Reshaping an antibody against an archaeal acylphosphatase

Our target is an acylphosphatase from Archaea: MIRAHVIFEGKVQGVYFRAFVKKISDEMGINGWVKNLSDGNVEAVFEGEKDIVEKVIERCSTEHPRAIVRNTKISWEEPEHIIGFEIKY

We start from this antibody Fv, numbered sequentially along each chain: VH: QVQLVQSGAEVKKPGASVKVSCKASGYTFNGLVSHWVRQAPGQGLEWMGWISLNTGFANFAQIFQGRVTLTRDTSISTAYMDLNRLKSDDTAVYYCARGRKYKNHLKLGNMDVWGAGTTVTVSS VL: DIQMTQSPSSLSASVGDRVTITCQASQDIDIYLNWYQQQPGKAPKLLIYDASKLQTGVPSRFSGSGSGTDFTFTISSLQPEDIGTYYCQQTDGFLTFGGGTKLEIK

Here is the predicted structure of the unmutated complex.
Amino acid sequence: MIRAHVIFEGKVQGVYFRAFVKKISDEMGINGWVKNLSDGNVEAVFEGEKDIVEKVIERCSTEHPRAIVRNTKISWEEPEHIIGFEIKY
Amino acid sequence: QVQLVQSGAEVKKPGASVKVSCKASGYTFNGLVSHWVRQAPGQGLEWMGWISLNTGFANFAQIFQGRVTLTRDTSISTAYMDLNRLKSDDTAVYYCARGRKYKNHLKLGNMDVWGAGTTVTVSS
Amino acid sequence: DIQMTQSPSSLSASVGDRVTITCQASQDIDIYLNWYQQQPGKAPKLLIYDASKLQTGVPSRFSGSGSGTDFTFTISSLQPEDIGTYYCQQTDGFLTFGGGTKLEIK
């Protein structure tokens, strides 16, 4: 059980990117949340097994058909034991 | 010590297809995507697209959509570029390139490691 | 697509000279621009990323600056091994390269 705090930088707002992140996270059984930042980037937290969290981050960074994810910044943290995956507004 | 080893030179006729391979080797190689870039004789670099090595999801430059297919075989650490309906102006050196994966960040656009290139000649 | 206009298309300079190459983007790309060197007969090599950050193992005589639409690449003191073609590449959208600058040594 690990926690990743992630900033997705790029053209990631206005393209349904948060919904995409939630979809991938739900498919892979990862808990956490995702929200838009005022600077145009997207912030997320992912909690789960390390290999699965890493794969979710890679899929979110590479697989959206319209988003441009230039850079993905990752900070590893102690889990807070979040239940479910939520889009924050 | 990351190396990208590309398949050998190809000579093709117009209308044919070509498949170029790019095998990753080395102790610490871990890439997210494989890029493909071509260079016509005496010309600049032209990005063709990328493929996720983990999932096979691919993105293409608009001018190549419909003619290029990108695939990979993870069991042998190899990416492939197929270009069909070849024309004489497809004569170029075709490079594969990859960025490196870092613990604290992923940069998809950086091409830190390049293959030596594969010359494809299209002539009648 | 974001178009990159690179200047000059070629230049000739002597060892020890300061060399400057520019790149202009068709839209604001913030700092998301890389510089590559391609020596004759070789694959390109990443020198600078995010406009100004030096790639590991690249000599400090190479530098980059700029943001928005206008970017500059500089070699502070030209060396014989710096012969080749230099390319900018934007990473703000789907990747595009500049047209290249061929650098010859007198």

Every structure and binding change here comes from a computer prediction, and nothing has been measured at the bench.

We begin with heavy-chain Thr55Val and Lys103Gly, which presumably make the binder far inferior to the starting design in predicted binding. Thr55, in CDR-H2, rests against target Arg59 and Glu63 and hydrogen-bonds to the glutamate, while Lys103 only grazes the target. Valine has threonine's shape without its hydroxyl, and glycine loosens CDR-H3. Either could matter here, but the variant cannot be placed reliably, so the start remains our working design.

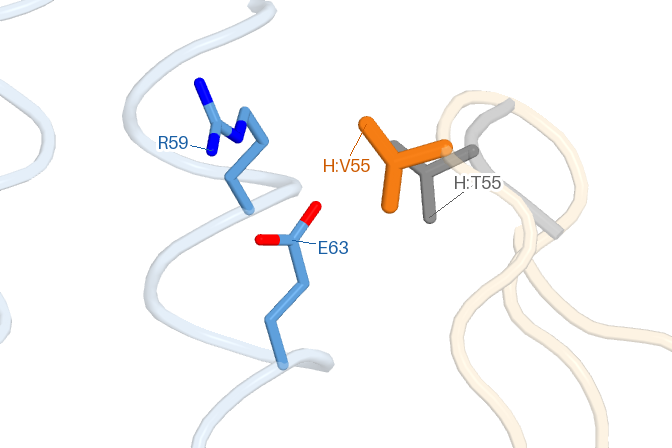
Heavy-chain Thr55Val beside target Arg59 and Glu63, with the old side chain gray, the new one orange and the target's residues blue. These views use one predicted model apiece and draw its polar contacts as dashes; the description keeps to bonds found in a majority of the models.

After heavy-chain Asn54Asp with light-chain Tyr32Arg, Asp92Trp and Phe94Ala, the binder is expected to hold the target much more loosely. No dependable complex emerges, so consider what is removed. Light-chain Tyr32 hydrogen-bonds to target Arg70, Asp92 forms salt bridges with Lys11 and Arg70, and Phe94 leans on Ile68. Bringing arginine to this positive patch while withdrawing an acid plausibly causes repulsion.

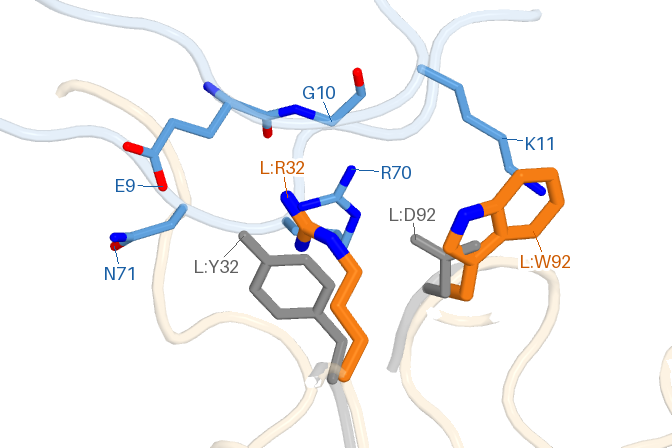
Light-chain Asp92Trp and Tyr32Arg, laid onto the earlier pose, near target Glu9, Lys11 and Arg70.

Next, heavy-chain Asn54Leu, Phe57Tyr, Leu106Ile and Asp112Ala together appear to have no real effect on predicted binding. Leu54 gains packing against target Lys55, and Tyr57 meets Glu63 as phenylalanine did. Ile106, in CDR-H3, keeps the backbone hydrogen bond to target Thr72 but loses leucine's packing on Glu58 and Thr72. Position 112 has no lasting contact either way. Gains and losses may cancel, and we keep the starting design.

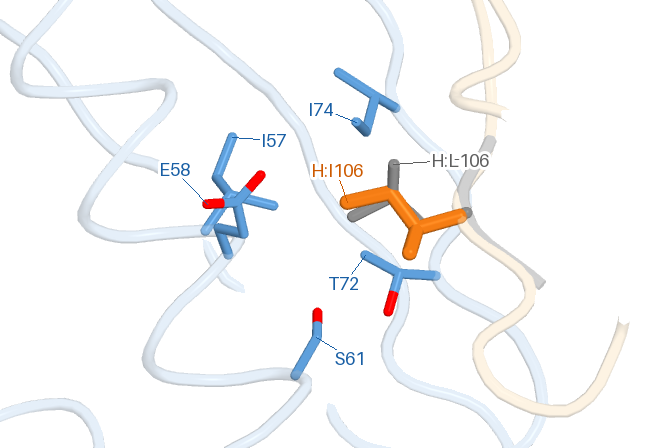
Heavy-chain Leu106Ile among target Ile57, Glu58, Ser61, Thr72 and Ile74.

Once heavy-chain Asn54Lys and light-chain Tyr32Glu are introduced, the modelled interaction weakens sharply. On paper, the charges suit nearby target Glu58 and Arg70 respectively, yet the binder finds no convincing position. Tyr32 offers Arg70 an aromatic face as well as a hydrogen bond, and both variants replacing it have fared badly. The ring may matter more than charge, though neither variant tests it alone.

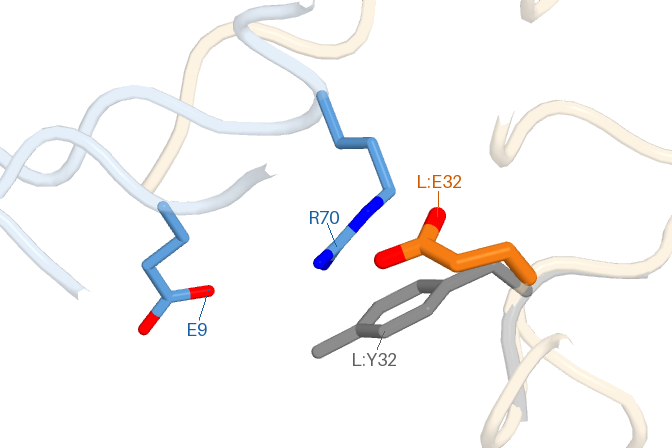
Light-chain Tyr32Glu, laid onto the earlier pose, near target Glu9 and Arg70.

Per the model, heavy-chain Leu32Val, Phe57Arg, Asn59Tyr and Lys107Gly probably lower affinity a great deal. Leu32 in CDR-H1 and Phe57 in CDR-H2 lie against target Glu58 and Glu63 respectively, while the other two make only glancing contact. Shortening the leucine and losing the ring could strip away useful packing, but without a trustworthy pose we cannot assign blame.

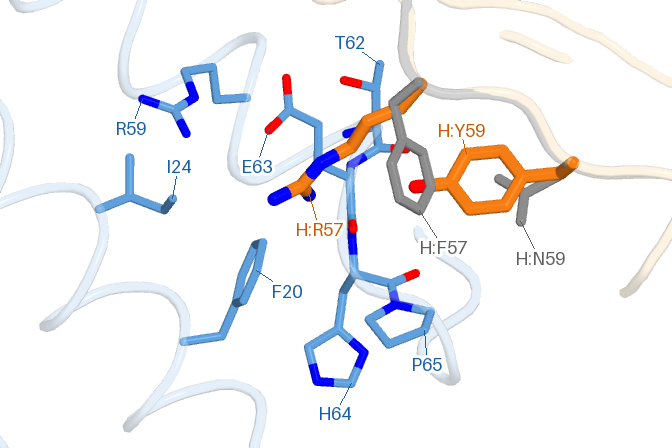
Heavy-chain Phe57Arg and Asn59Tyr, laid onto the earlier pose, near target Thr62, Glu63, His64 and Pro65.

The variant with heavy-chain Gly31Val and Leu106Ile may well bind more tightly in the prediction, and it becomes the working design. This time Ile106 preserves both the packing on target Glu58 and Thr72 and the backbone bond. Heavy-chain Lys101 gains packing on Glu58, although heavy-chain Thr55 leaves Arg59 and light-chain Asp92 loses its bridge to Lys11. Val31 makes no persistent contact. It might stiffen CDR-H1, but the contacts do not explain the gain.

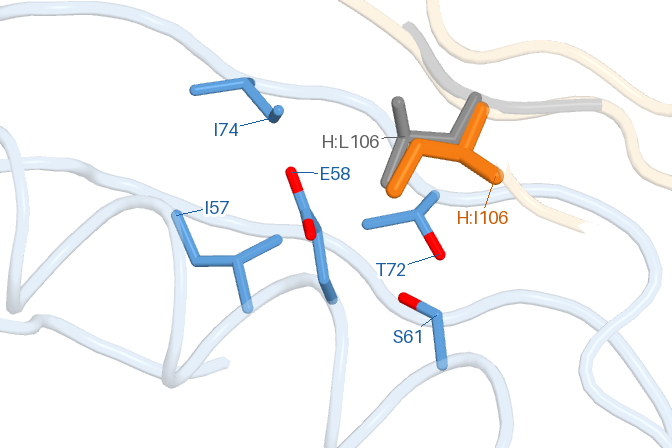
Heavy-chain Leu106Ile with target Glu58, Ser61 and Thr72 around it.

In terms of computed binding, heavy-chain Asn54Leu, Phe57Tyr and His105Ser presumably make the binder superior to the working design, so we carry all three forward. Leu54 gives up asparagine's hydrogen bond to target Glu58 and merely brushes the helix. Tyr57 keeps Glu63 but lets go of His64 and Pro65, and position 105 stays marginal. The gains are elsewhere: heavy-chain Thr55 returns to Arg59, and Ile106 reaches Ser61. Since the first two substitutions appeared in a neutral variant earlier, the benefit may depend on the serine or on the changed background.

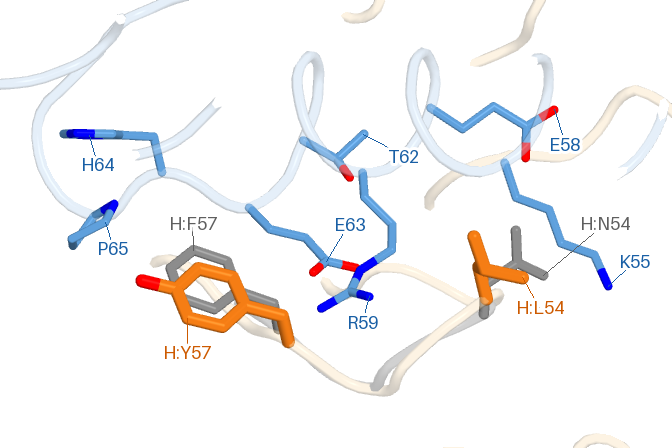
Heavy-chain Phe57Tyr and Asn54Leu along target Lys55, Glu58, Arg59 and Glu63.

After heavy-chain Ser52Ala and light-chain Asp92Tyr, the binder is predicted to hold on more tightly, and this is our new working design. Position 52 only skims target Thr62, before and after. Tyr92 trades the salt bridge to Arg70 for packing and a hydrogen bond involving the backbone, and an aromatic ring is a natural partner for arginine's flat, charged end. Meanwhile heavy-chain Leu54 settles against Arg59 and Lys107 hydrogen-bonds to Asn71, while Ile106 leaves Ser61.

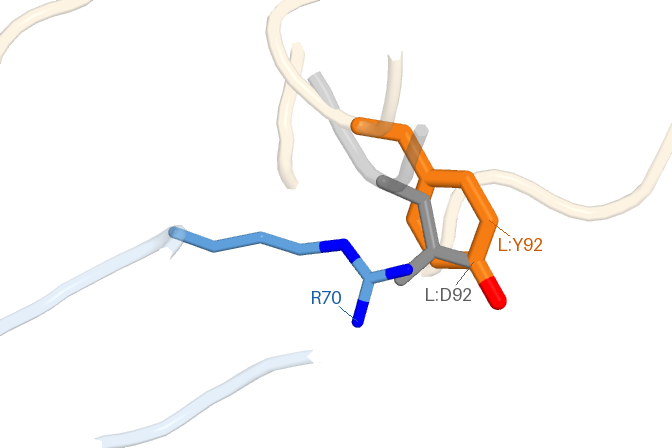
Light-chain Asp92Tyr beside target Arg70.

Heavy-chain Thr55Val and Lys107His with light-chain Ile31Asp appear to impair predicted binding severely. The heavy-chain substitutions remove the hydroxyl that bonds to target Glu63 and the lysine that bonds to Asn71. Light-chain Ile31, in CDR-L1, has no regular contact to lose. Those missing bonds are possible causes, but the pose is too uncertain to show what the new side chains do.

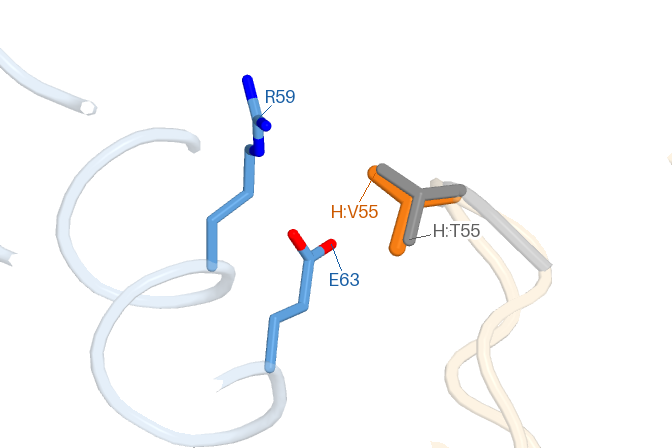
Heavy-chain Thr55Val, laid onto the earlier pose, near target Arg59 and Glu63.

Once heavy-chain Ala52Tyr and Ile106Gly are introduced, the computed interaction weakens drastically, leaving no credible pose. Ile106 sits between the target's helix and strand, touching Glu58 and Thr72. Glycine would empty that space and could loosen the backbone that pairs with Thr72. Tyrosine may also be too large for position 52, where serine and alanine both fit.

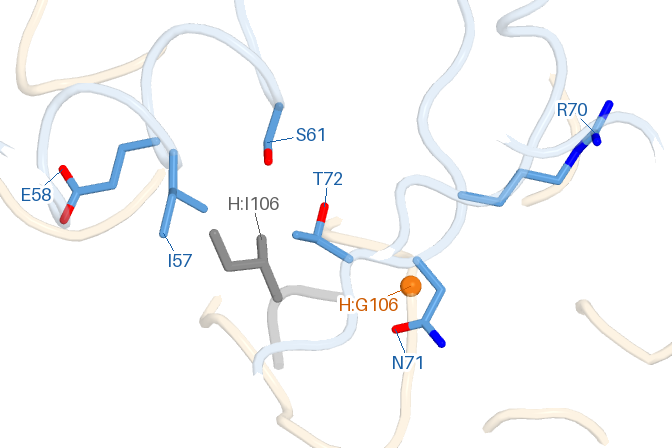
Heavy-chain Ile106Gly, laid onto the earlier pose, among target Glu58, Ser61 and Thr72.

Per the model, heavy-chain Asn104Asp and Ser105Glu with light-chain Tyr92Asp probably reduce affinity greatly. Yet Asp104 retains the backbone bond to target Ile74, Glu105 lies against Asn71, and Asp92 restores salt bridges to Lys11 and Arg70. The costs include tyrosine's packing on Arg70, the bond from heavy-chain Lys107 to Asn71, and CDR-H2 packing on Lys55 and Arg59. The added salt bridges seem unable to make up for them.

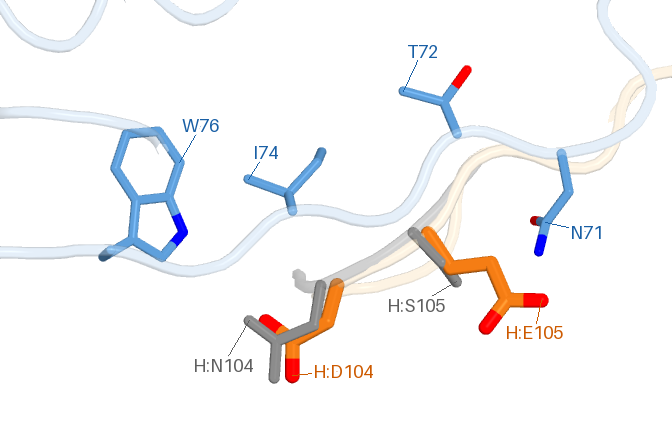
Heavy-chain Asn104Asp and Ser105Glu near target Asn71, Thr72, Ile74 and Trp76.

The variant combining heavy-chain Thr55Val, Lys107His and Asp112Ala with light-chain Ile31Asp may well bind more tightly, according to the prediction, and becomes the working design. The binder shifts on the target. Val55 leaves Glu63 to lie against Lys55 and Arg59, and both it and heavy-chain Leu53 make backbone hydrogen bonds to Glu58, which loses its salt bridge to heavy-chain Lys101. His107 rests on Arg70 and Asn71, and light-chain Asp31 forms a salt bridge with Arg70.

Notice that we saw three of these substitutions do very badly on the same background. The only difference is Asp112Ala, which has no sustained target contact and was part of a neutral variant earlier. Removing that charge at the base of CDR-H3 perhaps lets the loop adopt an arrangement that suits the other three.

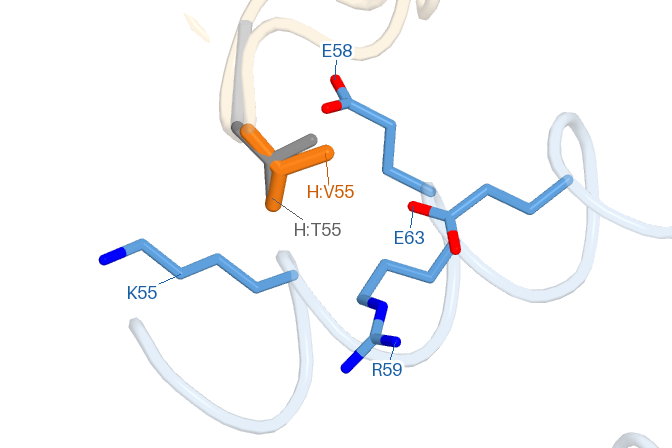
Heavy-chain Thr55Val, with the old binder laid onto the new pose, near target Lys55, Glu58, Arg59 and Glu63.

For predicted binding, heavy-chain Val55Phe with light-chain Asp31Tyr and Asp50Tyr presumably leaves the binder far inferior to the working design. Both aspartates form salt bridges with target Arg70, so the arginine loses these partners at once. Phenylalanine may also crowd the helix where valine fits against Lys55 and Arg59. With no reliable complex, we cannot separate the effects.

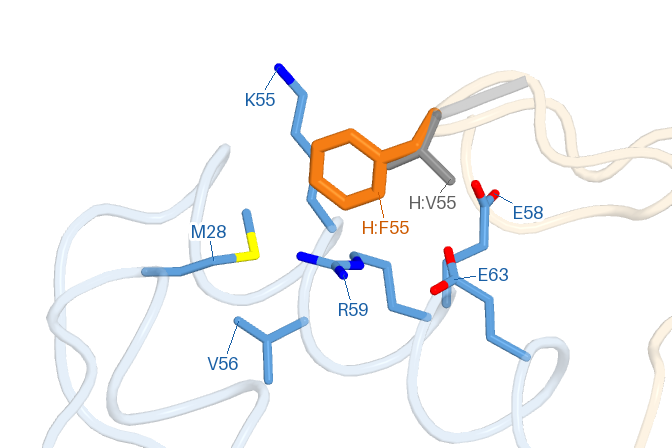
Heavy-chain Val55Phe, laid onto the earlier pose, near target Lys55, Glu58 and Arg59.

After heavy-chain Leu54Thr and Tyr57Asp, the binder is expected to grip much more loosely. Leu54 spans target Glu54, Lys55 and Glu58, and Tyr57 covers Thr62 and Glu63. In the variant the pose slides: Thr54 ends up at Glu63, Asp57 scarcely reaches Pro65, and heavy-chain Leu53 loses its backbone bond to Glu58. Smaller side chains, one of them acidic beside a glutamate, probably cannot hold CDR-H2 in this position.

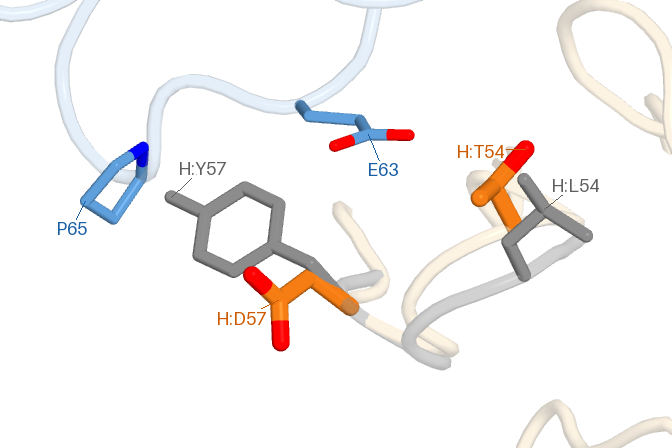
Heavy-chain Leu54Thr and Tyr57Asp, with the old binder laid onto the new pose, near target Glu63 and Pro65.

Heavy-chain Val33His, Ala52Val, Leu54Phe and Gly56Asp appear to damage modelled binding heavily, and the pose becomes indeterminate. Ala52 now fits against target Glu58 and Thr62, with Leu54 along the same helix. All four substitutions add bulk, and Asp56 brings negative charge near Glu58. Crowding or repulsion could disrupt the loop's backbone bonds.

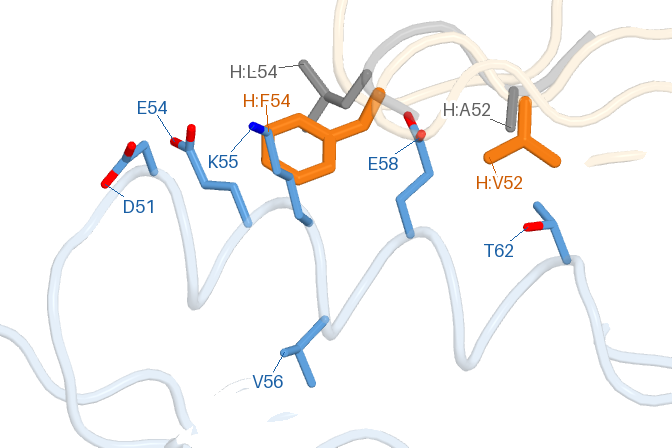
Heavy-chain Leu54Phe and Ala52Val, laid onto the earlier pose, near target Glu54, Lys55, Glu58 and Thr62.

Once heavy-chain Gly109Arg and light-chain Thr91Ala are introduced, the predicted interaction strengthens, and we keep both. Where glycine made no stable contact, Arg109 lies along target Ile68 and hydrogen-bonds to the backbone of Val69. Ala91 only brushes Ile68, as threonine did, though it may make room. Heavy-chain Leu108 moves from Ser61 to Arg70, and light-chain Tyr32 bonds to the backbone of Lys11. These gains apparently outweigh the contacts lost from heavy-chain Ser105 to Asn71 and His107 to Arg70.

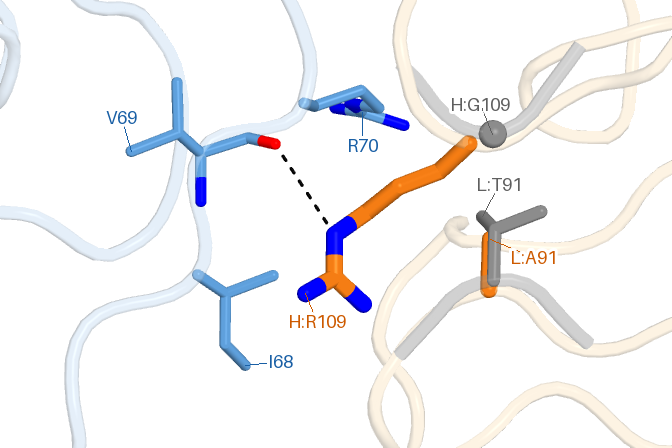
Heavy-chain Gly109Arg and light-chain Thr91Ala beside target Ile68, Val69 and Arg70.

Per the model, heavy-chain Phe29His and Leu54Ile probably leave affinity about where it is. Ile54 reproduces leucine's packing on target Glu54, Lys55 and Glu58, along with the backbone bond. His29 loses phenylalanine's contact with Glu54, which suggests that this contact is dispensable. The working design stays.

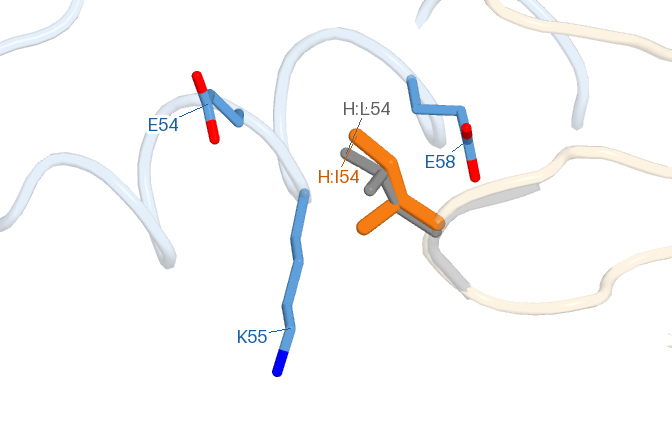
Heavy-chain Leu54Ile against target Glu54, Lys55 and Glu58.

Our best design is therefore the one completed by heavy-chain Gly109Arg and light-chain Thr91Ala. It has a confidently modelled interface and is predicted to bind far better than the start: VH: QVQLVQSGAEVKKPGASVKVSCKASGYTFNVLVSHWVRQAPGQGLEWMGWIALLVGYANFAQIFQGRVTLTRDTSISTAYMDLNRLKSDDTAVYYCARGRKYKNSIHLRNMAVWGAGTTVTVSS VL: DIQMTQSPSSLSASVGDRVTITCQASQDIDDYLNWYQQQPGKAPKLLIYDASKLQTGVPSRFSGSGSGTDFTFTISSLQPEDIGTYYCQQAYGFLTFGGGTKLEIK

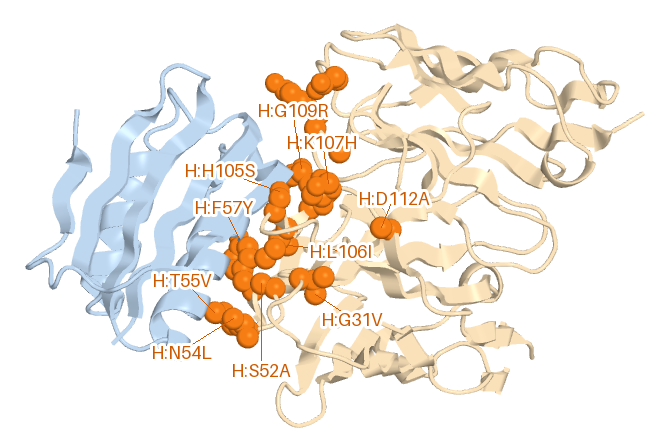
The final complex, with the target pale blue, the binder pale orange and side chains that differ from the start as orange spheres.

So what does this target want? Along its helix, the predictions favor a close-fitting CDR-H2 that offers backbone hydrogen bonds to Glu58. That means a small residue at heavy-chain 52, leucine or isoleucine at 54, and an aromatic ring at 57 against target Glu63. Valine at 55 is favored only in the company of heavy-chain Ala112 and the substitutions that arrived with it.

Along the target's strand, they favor backbone pairing from heavy-chain 104, 106 and 108 to Ile74, Thr72 and Arg70, with a branched hydrophobic side chain at 106 and arginine at 109 reaching the Val69 backbone. Around target Lys11, Ile68 and Arg70, they favor acids and rings together: light-chain aspartates at 30, 31 and 50, and tyrosines at 32 and 92.

The predictions count against variants that crowd CDR-H2, put glycine into the middle of CDR-H3, swap the contacting tyrosines for charges, or remove the acids around target Arg70. Those substitutions all came in groups, so treat each warning as an inference.